Let's begin with the starting design, a nanobody modelled against a TfoX N-terminal domain-containing protein from Bacteroidota.

The target: MTKAEEFFIQLTSEIPEVERGKMFGSLCMKTPNGKSAAMFWKDNIVVKLSKELSEEALSLEGTKLFEPMEGKPMKEWVQIPFKHKDKWKKFAIISVASVQILKKKVQGKKKK

The starting nanobody: EVQLVESGGGLVQAGGSLRLSCVASGITLIGNALAWYRQPPGNERDWVATILKSRPVYADSVKGRFTVSRDNAKNTLYLQMNSLEPEDTATYYCWDFKHRIWGQGTLVTVSS

A model of the two together, with the target as the first chain:
Amino acid sequence: MTKAEEFFIQLTSEIPEVERGKMFGSLCMKTPNGKSAAMFWKDNIVVKLSKELSEEALSLEGTKLFEPMEGKPMKEWVQIPFKHKDKWKKFAIISVASVQILKKKVQGKKKK
Amino acid sequence: EVQLVESGGGLVQAGGSLRLSCVASGITLIGNALAWYRQPPGNERDWVATILKSRPVYADSVKGRFTVSRDNAKNTLYLQMNSLEPEDTATYYCWDFKHRIWGQGTLVTVSS
């Protein structure tokens, strides 16, 4: 377990209204509506920040849009390196606020 | 027609207190995640506090000095600021995560 992973786990316990979970084998912070607000990815935190709120994060060295598939960045998901760990808590809280208001999508996944 | 309007800013001596208000019109704030941000002169907008569904969370720099609350009957978000420091000088903005809108801002100046 890396120092970054330990930090992410501790951070999850400090943020209200989230529970520790997993998404494709990666640690994540889940809100009660079943959505992920943050994910641990290769010693980064990945958080949802709208373009109105992402400017500070994207100004941090090494921070970029999350791009798990080359050439296809995920809109509004921002990957922030562990060297900026002092800012992880605030961006995770902002992401929780953004995600917790979304509706759970159980009905929209049915087959045609 | 959707609008957030901040008020309550002004000049205060270090150690003093102010209460900011953010009044919504055209929308309800009930159930929304809401935030206070601030922009010091010549600097980027910086997060101050978020009120989630059940509880508030604060930036470390203001924890213990600032209190966020809401009054659903008045459709208003508040920021109580105590023990103000010159570093708290900024234009304060409210943000509604659901509607993705800012208020116009209210200026707080803290003199030594």

Residues are numbered sequentially along each chain, not by an antibody scheme. Every structure and binding change here was computed, and none was confirmed by measurement.

The nanobody lay against a target helix bearing I93, I94 and A97, with CDR2 reaching the target's P16 and E17 loop. Its CDR3 and framework residues Y37 and W102 gathered around the target's L53. Salt bridges joined binder R100 to target E52 and E76, and binder D46 to target K90. A script chose the mutations, always building on the best design so far.

## Candidate 1

With L to I at position 52 and F to A at position 97, the nanobody was a far weaker predicted binder. In CDR2, L52 had rested on the target's E17, V96, A97 and Q100; in CDR3, F97 had covered target L53, I94, A97 and S98. Alanine leaves much of that surface bare, but no reliable pose emerged to apportion blame.

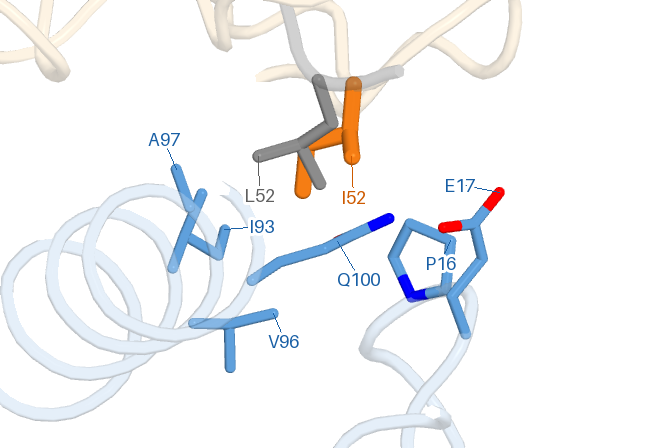
L to I at binder position 52 near target E17, V96, A97 and Q100, with the old side chain gray, the new one orange and target residues blue. In every panel, a dashed line is a polar contact in that particular model; the description keeps to bonds found in a majority of the models.

## Candidate 2

Changing S to N at position 54 and F to I at position 97 made the modelled binder much less sticky. CDR2's S54 had hydrogen-bonded to target E17. Asparagine is longer, and isoleucine lacks F97's broad face, so either might have mattered; the complex was too uncertain to tell.

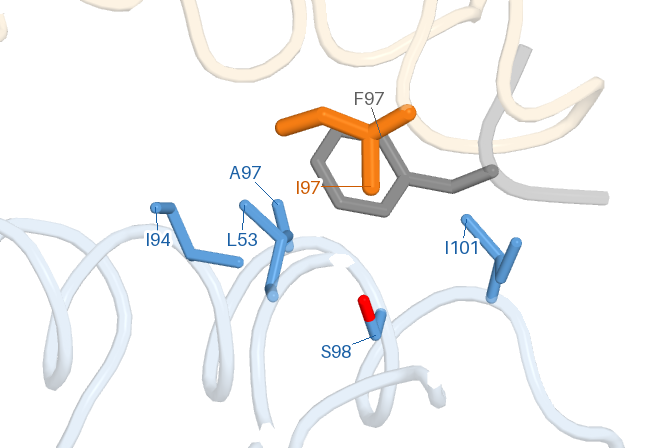
F to I at binder position 97, beside target L53, I94, A97 and S98.

## Candidate 3

Carrying L to I at position 52 and S to T at position 54, the nanobody was predicted to bind far worse. Both mutations add branching next to the backbone, which may have crowded CDR2 near target E17, though no dependable placement confirmed this.

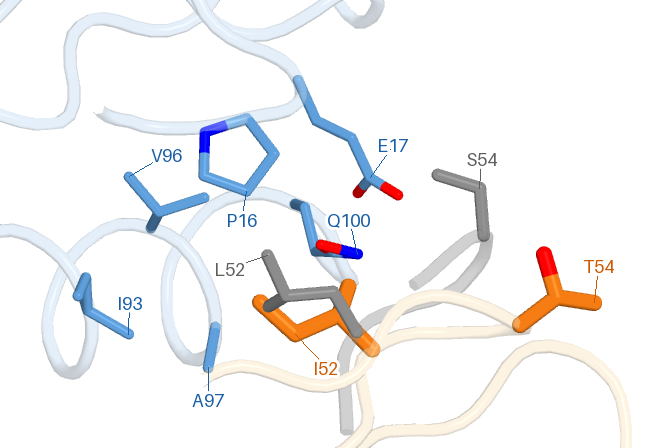
L to I at binder position 52 and S to T at 54, laid onto the earlier pose near target E17, V96 and A97.

## Candidate 4

Per the model, F to W at position 97 probably lowered affinity sharply, and the pose became uncertain. This lone mutation kept an aromatic ring, so I infer that the space between target L53 and the helix suited phenylalanine's particular size and shape.

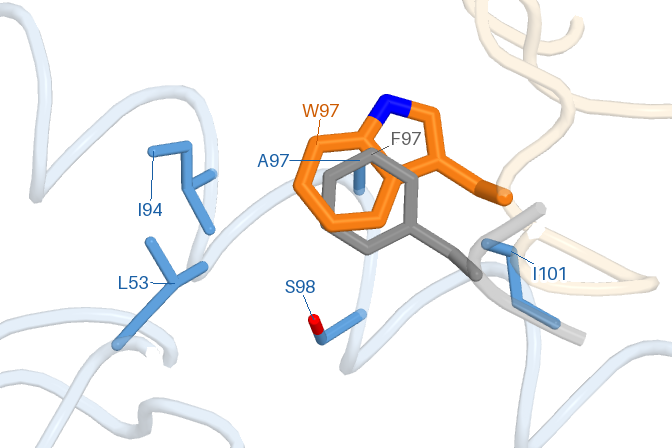
F to W at binder position 97, beside target L53, I94, A97 and S98.

## Candidate 5

Predicted affinity after T to M at position 50 stood far below that of the best design so far. This CDR2 threonine had touched target I93. Methionine is greasier but longer and perhaps lacked room; its contacts could not be established.

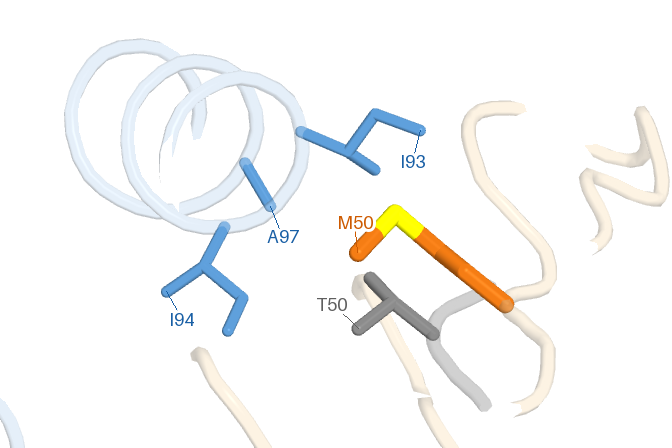
T to M at binder position 50, near target I93, I94 and A97.

## Candidate 6

Together, T to A at position 50 and L to I at position 52 made the computed interaction much weaker, with no convincing arrangement. Alanine offers target I93 less surface, but isoleucine at 52 had accompanied large drops before, so shrinking position 50 could not be judged separately.

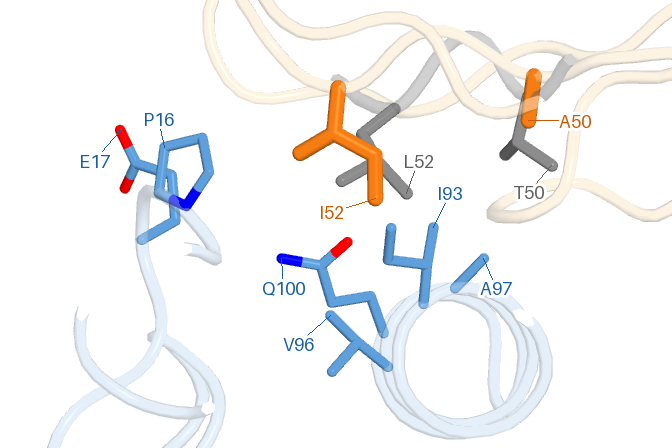
L to I at binder position 52 and T to A at 50, near target I93, V96 and A97.

## Candidate 7

With L to F at position 52, the nanobody was an about equally effective predicted binder. The ring kept leucine's partners and also reached target P16 and I93, while binder S54 lost a hydrogen bond to target E17. Gain and loss may have cancelled, and the starting design stayed.

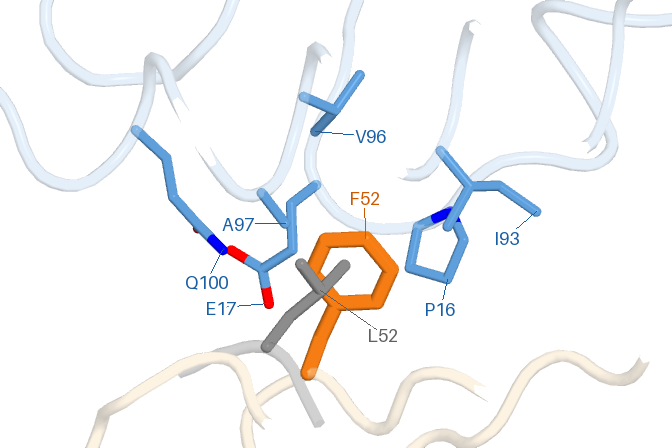
L to F at binder position 52, among target P16, E17, I93, V96, A97 and Q100.

## Candidate 8

Changing K to Y at position 53 and F to N at position 97 left the modelled binder far less sticky and without a trustworthy pose. CDR2's K53 had only grazed target E17 and Q100. Small, polar asparagine seems ill suited to F97's hydrophobic neighbours, though tyrosine may have contributed.

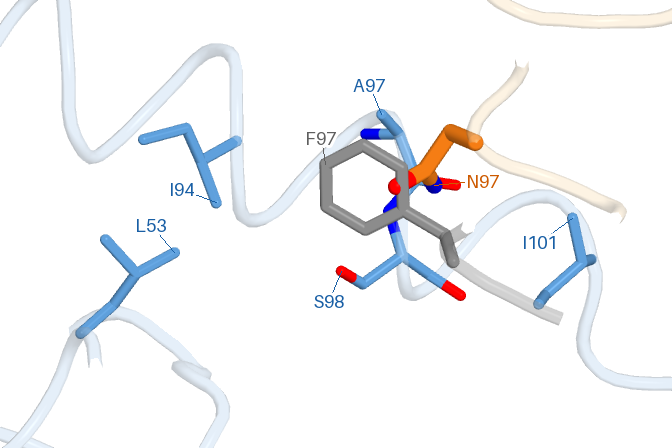
F to N at binder position 97, beside target L53, I94, A97 and S98.

## Candidate 9

Carrying L to Q at position 52 and F to I at position 97, the nanobody bound far worse in prediction. Glutamine would bring an amide to target V96 and A97, and isoleucine removed the ring beside target L53. Without a settled pose, both explanations remained guesses.

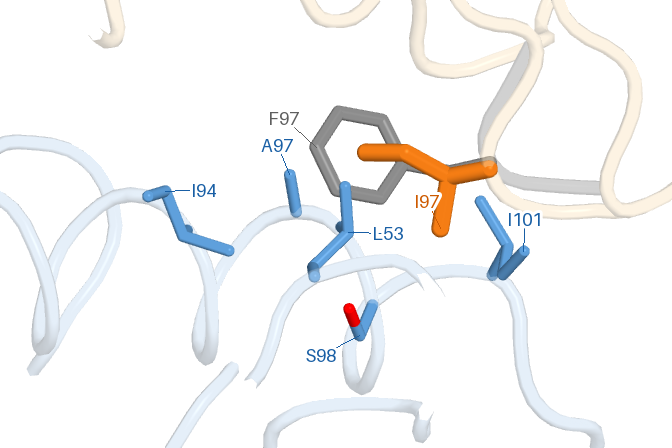
F to I at binder position 97, laid onto the earlier pose beside target L53, I94 and A97.

## Candidate 10

The model suggested that L to F at position 52 with R to I at position 100 greatly lowered affinity. CDR3 lost its salt bridges to target E52 and E76, and isoleucine merely brushed target I101. Binder Y37 also left target L53, and binder W47 left target I94. Since F52 alone had been roughly neutral, losing arginine was the likely cause.

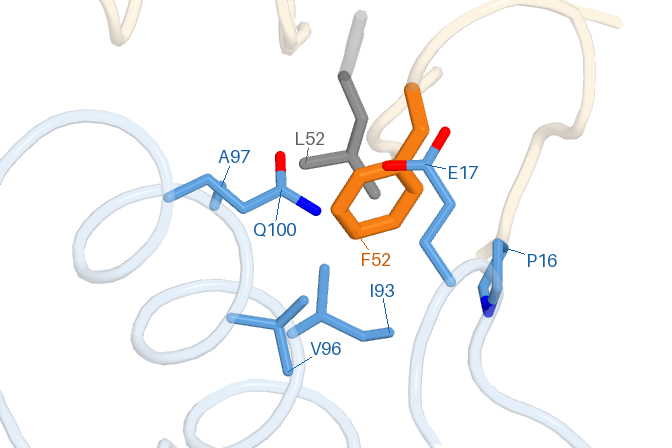
L to F at binder position 52, near target P16, E17, I93, V96 and A97.

## Candidate 11

After T to Y at position 50 and L to N at position 52, computed affinity stood far below that of the best design so far. A bulky ring near target I93 and a polar group near target V96 could each have disturbed packing, but the placement was unreliable.

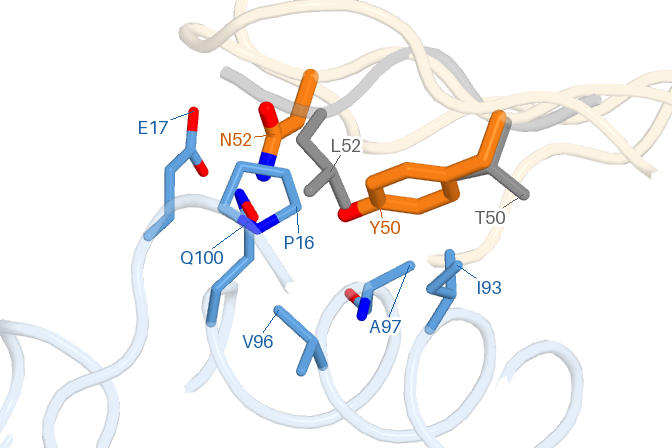
L to N at binder position 52 and T to Y at 50, laid onto the earlier pose near target I93, V96 and A97.

## Candidate 12

Combining G to S at position 31 with R to F at position 55 made the predicted interaction stronger. In CDR1, neither residue at 31 steadily touched the target. In CDR2, arginine had contacted target P16, whereas phenylalanine covered both P16 and E17, although binder S54 lost a hydrogen bond to E17. Aromatic rings pack well on proline, a plausible explanation, but neither mutation was tested alone. This became the best design so far.

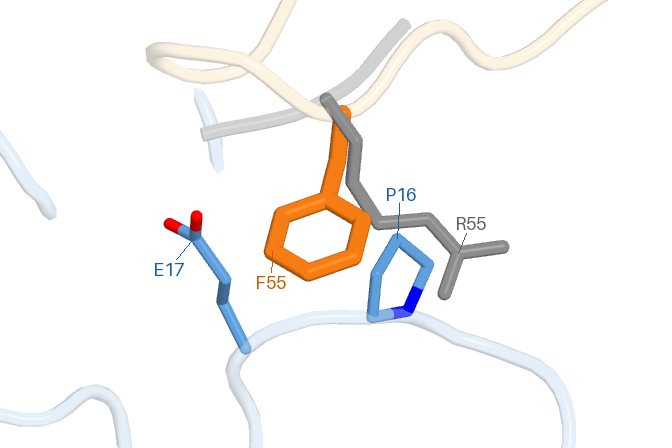
R to F at binder position 55, beside target P16 and E17.

## Candidate 13

With A to L at position 33, the new design became a much weaker predicted binder, lacking a credible pose. This CDR1 alanine had met target A97 in the starting complex, and so close an approach probably left little room for leucine.

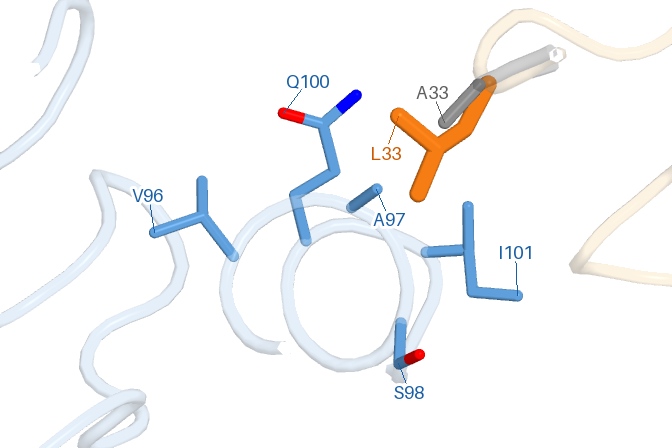
A to L at binder position 33, laid onto the earlier pose near target V96, A97 and Q100.

## Candidate 14

Changing V to N at position 57 and F to I at position 97 rendered the modelled binder far less sticky. CDR2's V57 had lain on target P16 and I93, nonpolar partners for an amide. But F97 was lost too, and no clear pose separated the effects.

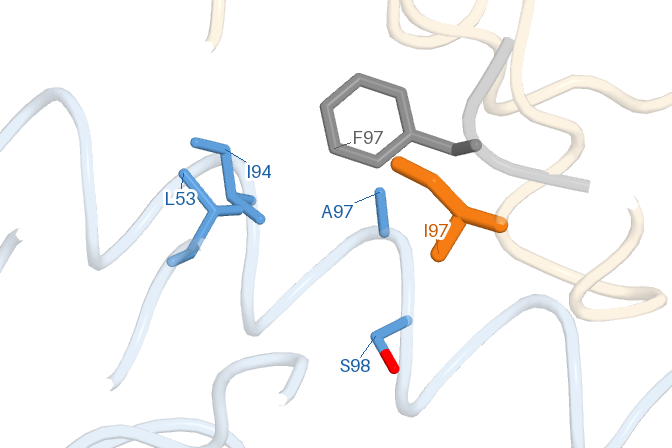
F to I at binder position 97, beside target L53, I94, A97 and S98.

## Candidate 15

Carrying F to R at position 55 and F to M at position 97, the nanobody was expected to bind far worse. The reversion removed the ring from target P16, and flexible methionine replaced the one beside target L53. The starting design had held a pose with R55 and this one did not, casting suspicion on methionine.

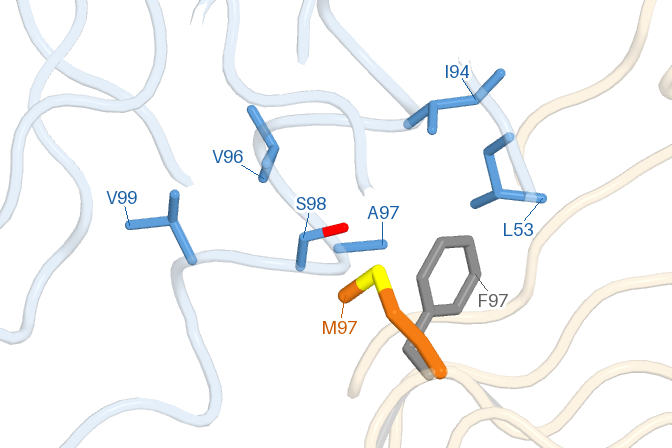
F to M at binder position 97, laid onto the earlier pose beside target L53, I94 and A97.

## Candidate 16

Per the model, L to S at position 52 with W to F at position 95 probably cut affinity steeply. L52 had been touching target V96, A97 and Q100, and CDR3's W95 target E52 and L53. Both replacements offer less hydrophobic surface, though their contacts remained unresolved.

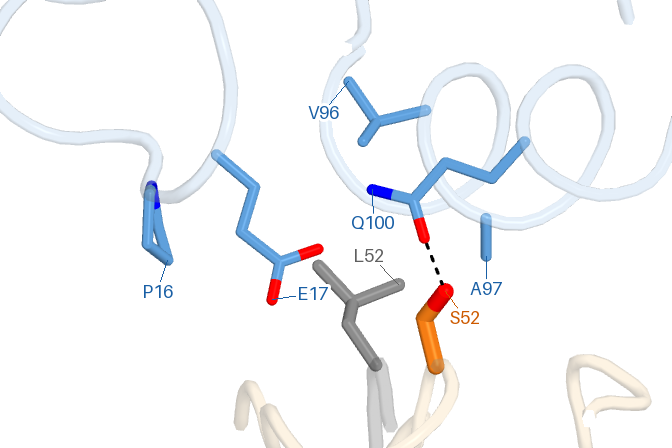
L to S at binder position 52, near target V96, A97 and Q100.

## Candidate 17

Predicted affinity after V to Y at position 57 stood above that of the best design so far. Tyrosine kept valine's contacts with target P16 and I93 and extended to I15 and E17. Broader coverage of that loop probably helped, and the mutation was carried forward.

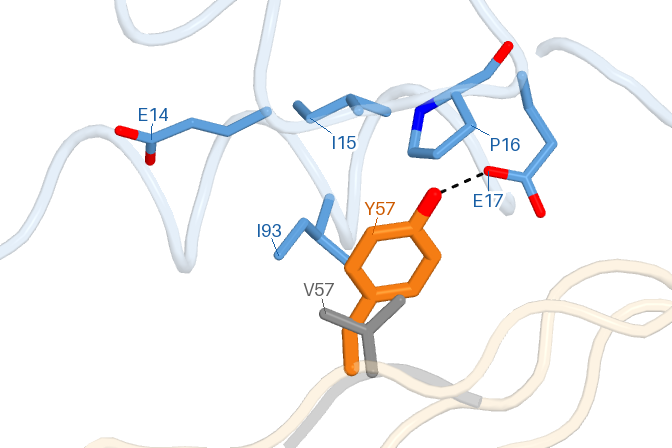
V to Y at binder position 57, beside target I15, P16, E17 and I93.

## Candidate 18

Together, Y to L at position 57 and K to R at position 98 made the computed interaction stronger. Leucine retained only target P16 and I93. In CDR3, arginine kept lysine's packing on target I101 and added a hydrogen bond to its backbone. Binder K53 settled against target E17, while binder A33 and T50 lost their helix contacts. The new bond may have helped, or leucine may have fitted better; both mutations were kept.

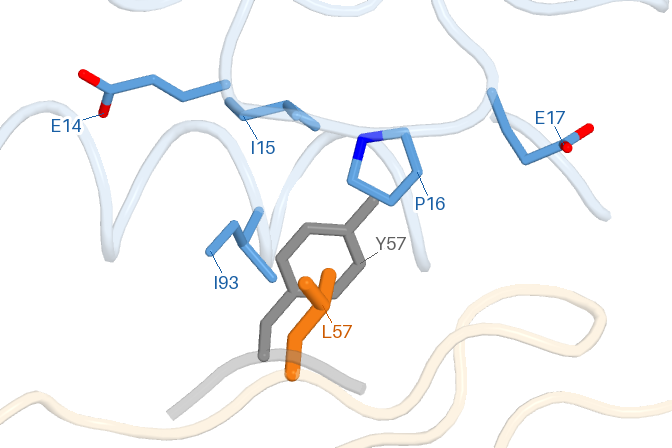
Y to L at binder position 57, beside target I15, P16, E17 and I93.

## What the target wants

That candidate was the overall best, with a confident modelled interface and far better predicted binding than the start. It carried S31, F55, L57 and R98.

The final nanobody: EVQLVESGGGLVQAGGSLRLSCVASGITLISNALAWYRQPPGNERDWVATILKSFPLYADSVKGRFTVSRDNAKNTLYLQMNSLEPEDTATYYCWDFRHRIWGQGTLVTVSS

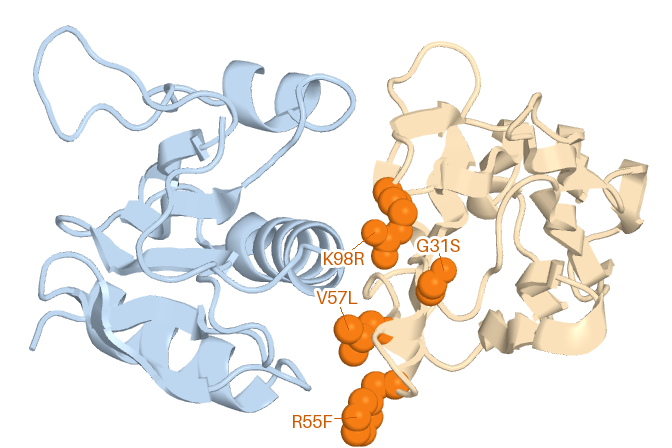
The final complex, with the target pale blue, the binder pale orange and side chains that differ from the start as orange spheres.

The predictions favor a hydrophobic centre: binder F97 between target L53 and the helix, Y37, W95 and W102 around that same leucine, and W47 on target I93 and I94. They favor leucine or phenylalanine at binder position 52, and substantial hydrophobic side chains over target P16, here F55 and L57. At the edges, they favor binder R100 facing target E52 and E76, and possibly R98 reaching the backbone of target I101.

They argue against enlarging binder positions 33 and 50, removing the charge at 100, or replacing F97, even with tryptophan. Isoleucine and polar residues at 52 also look risky, although they were only tried alongside other mutations.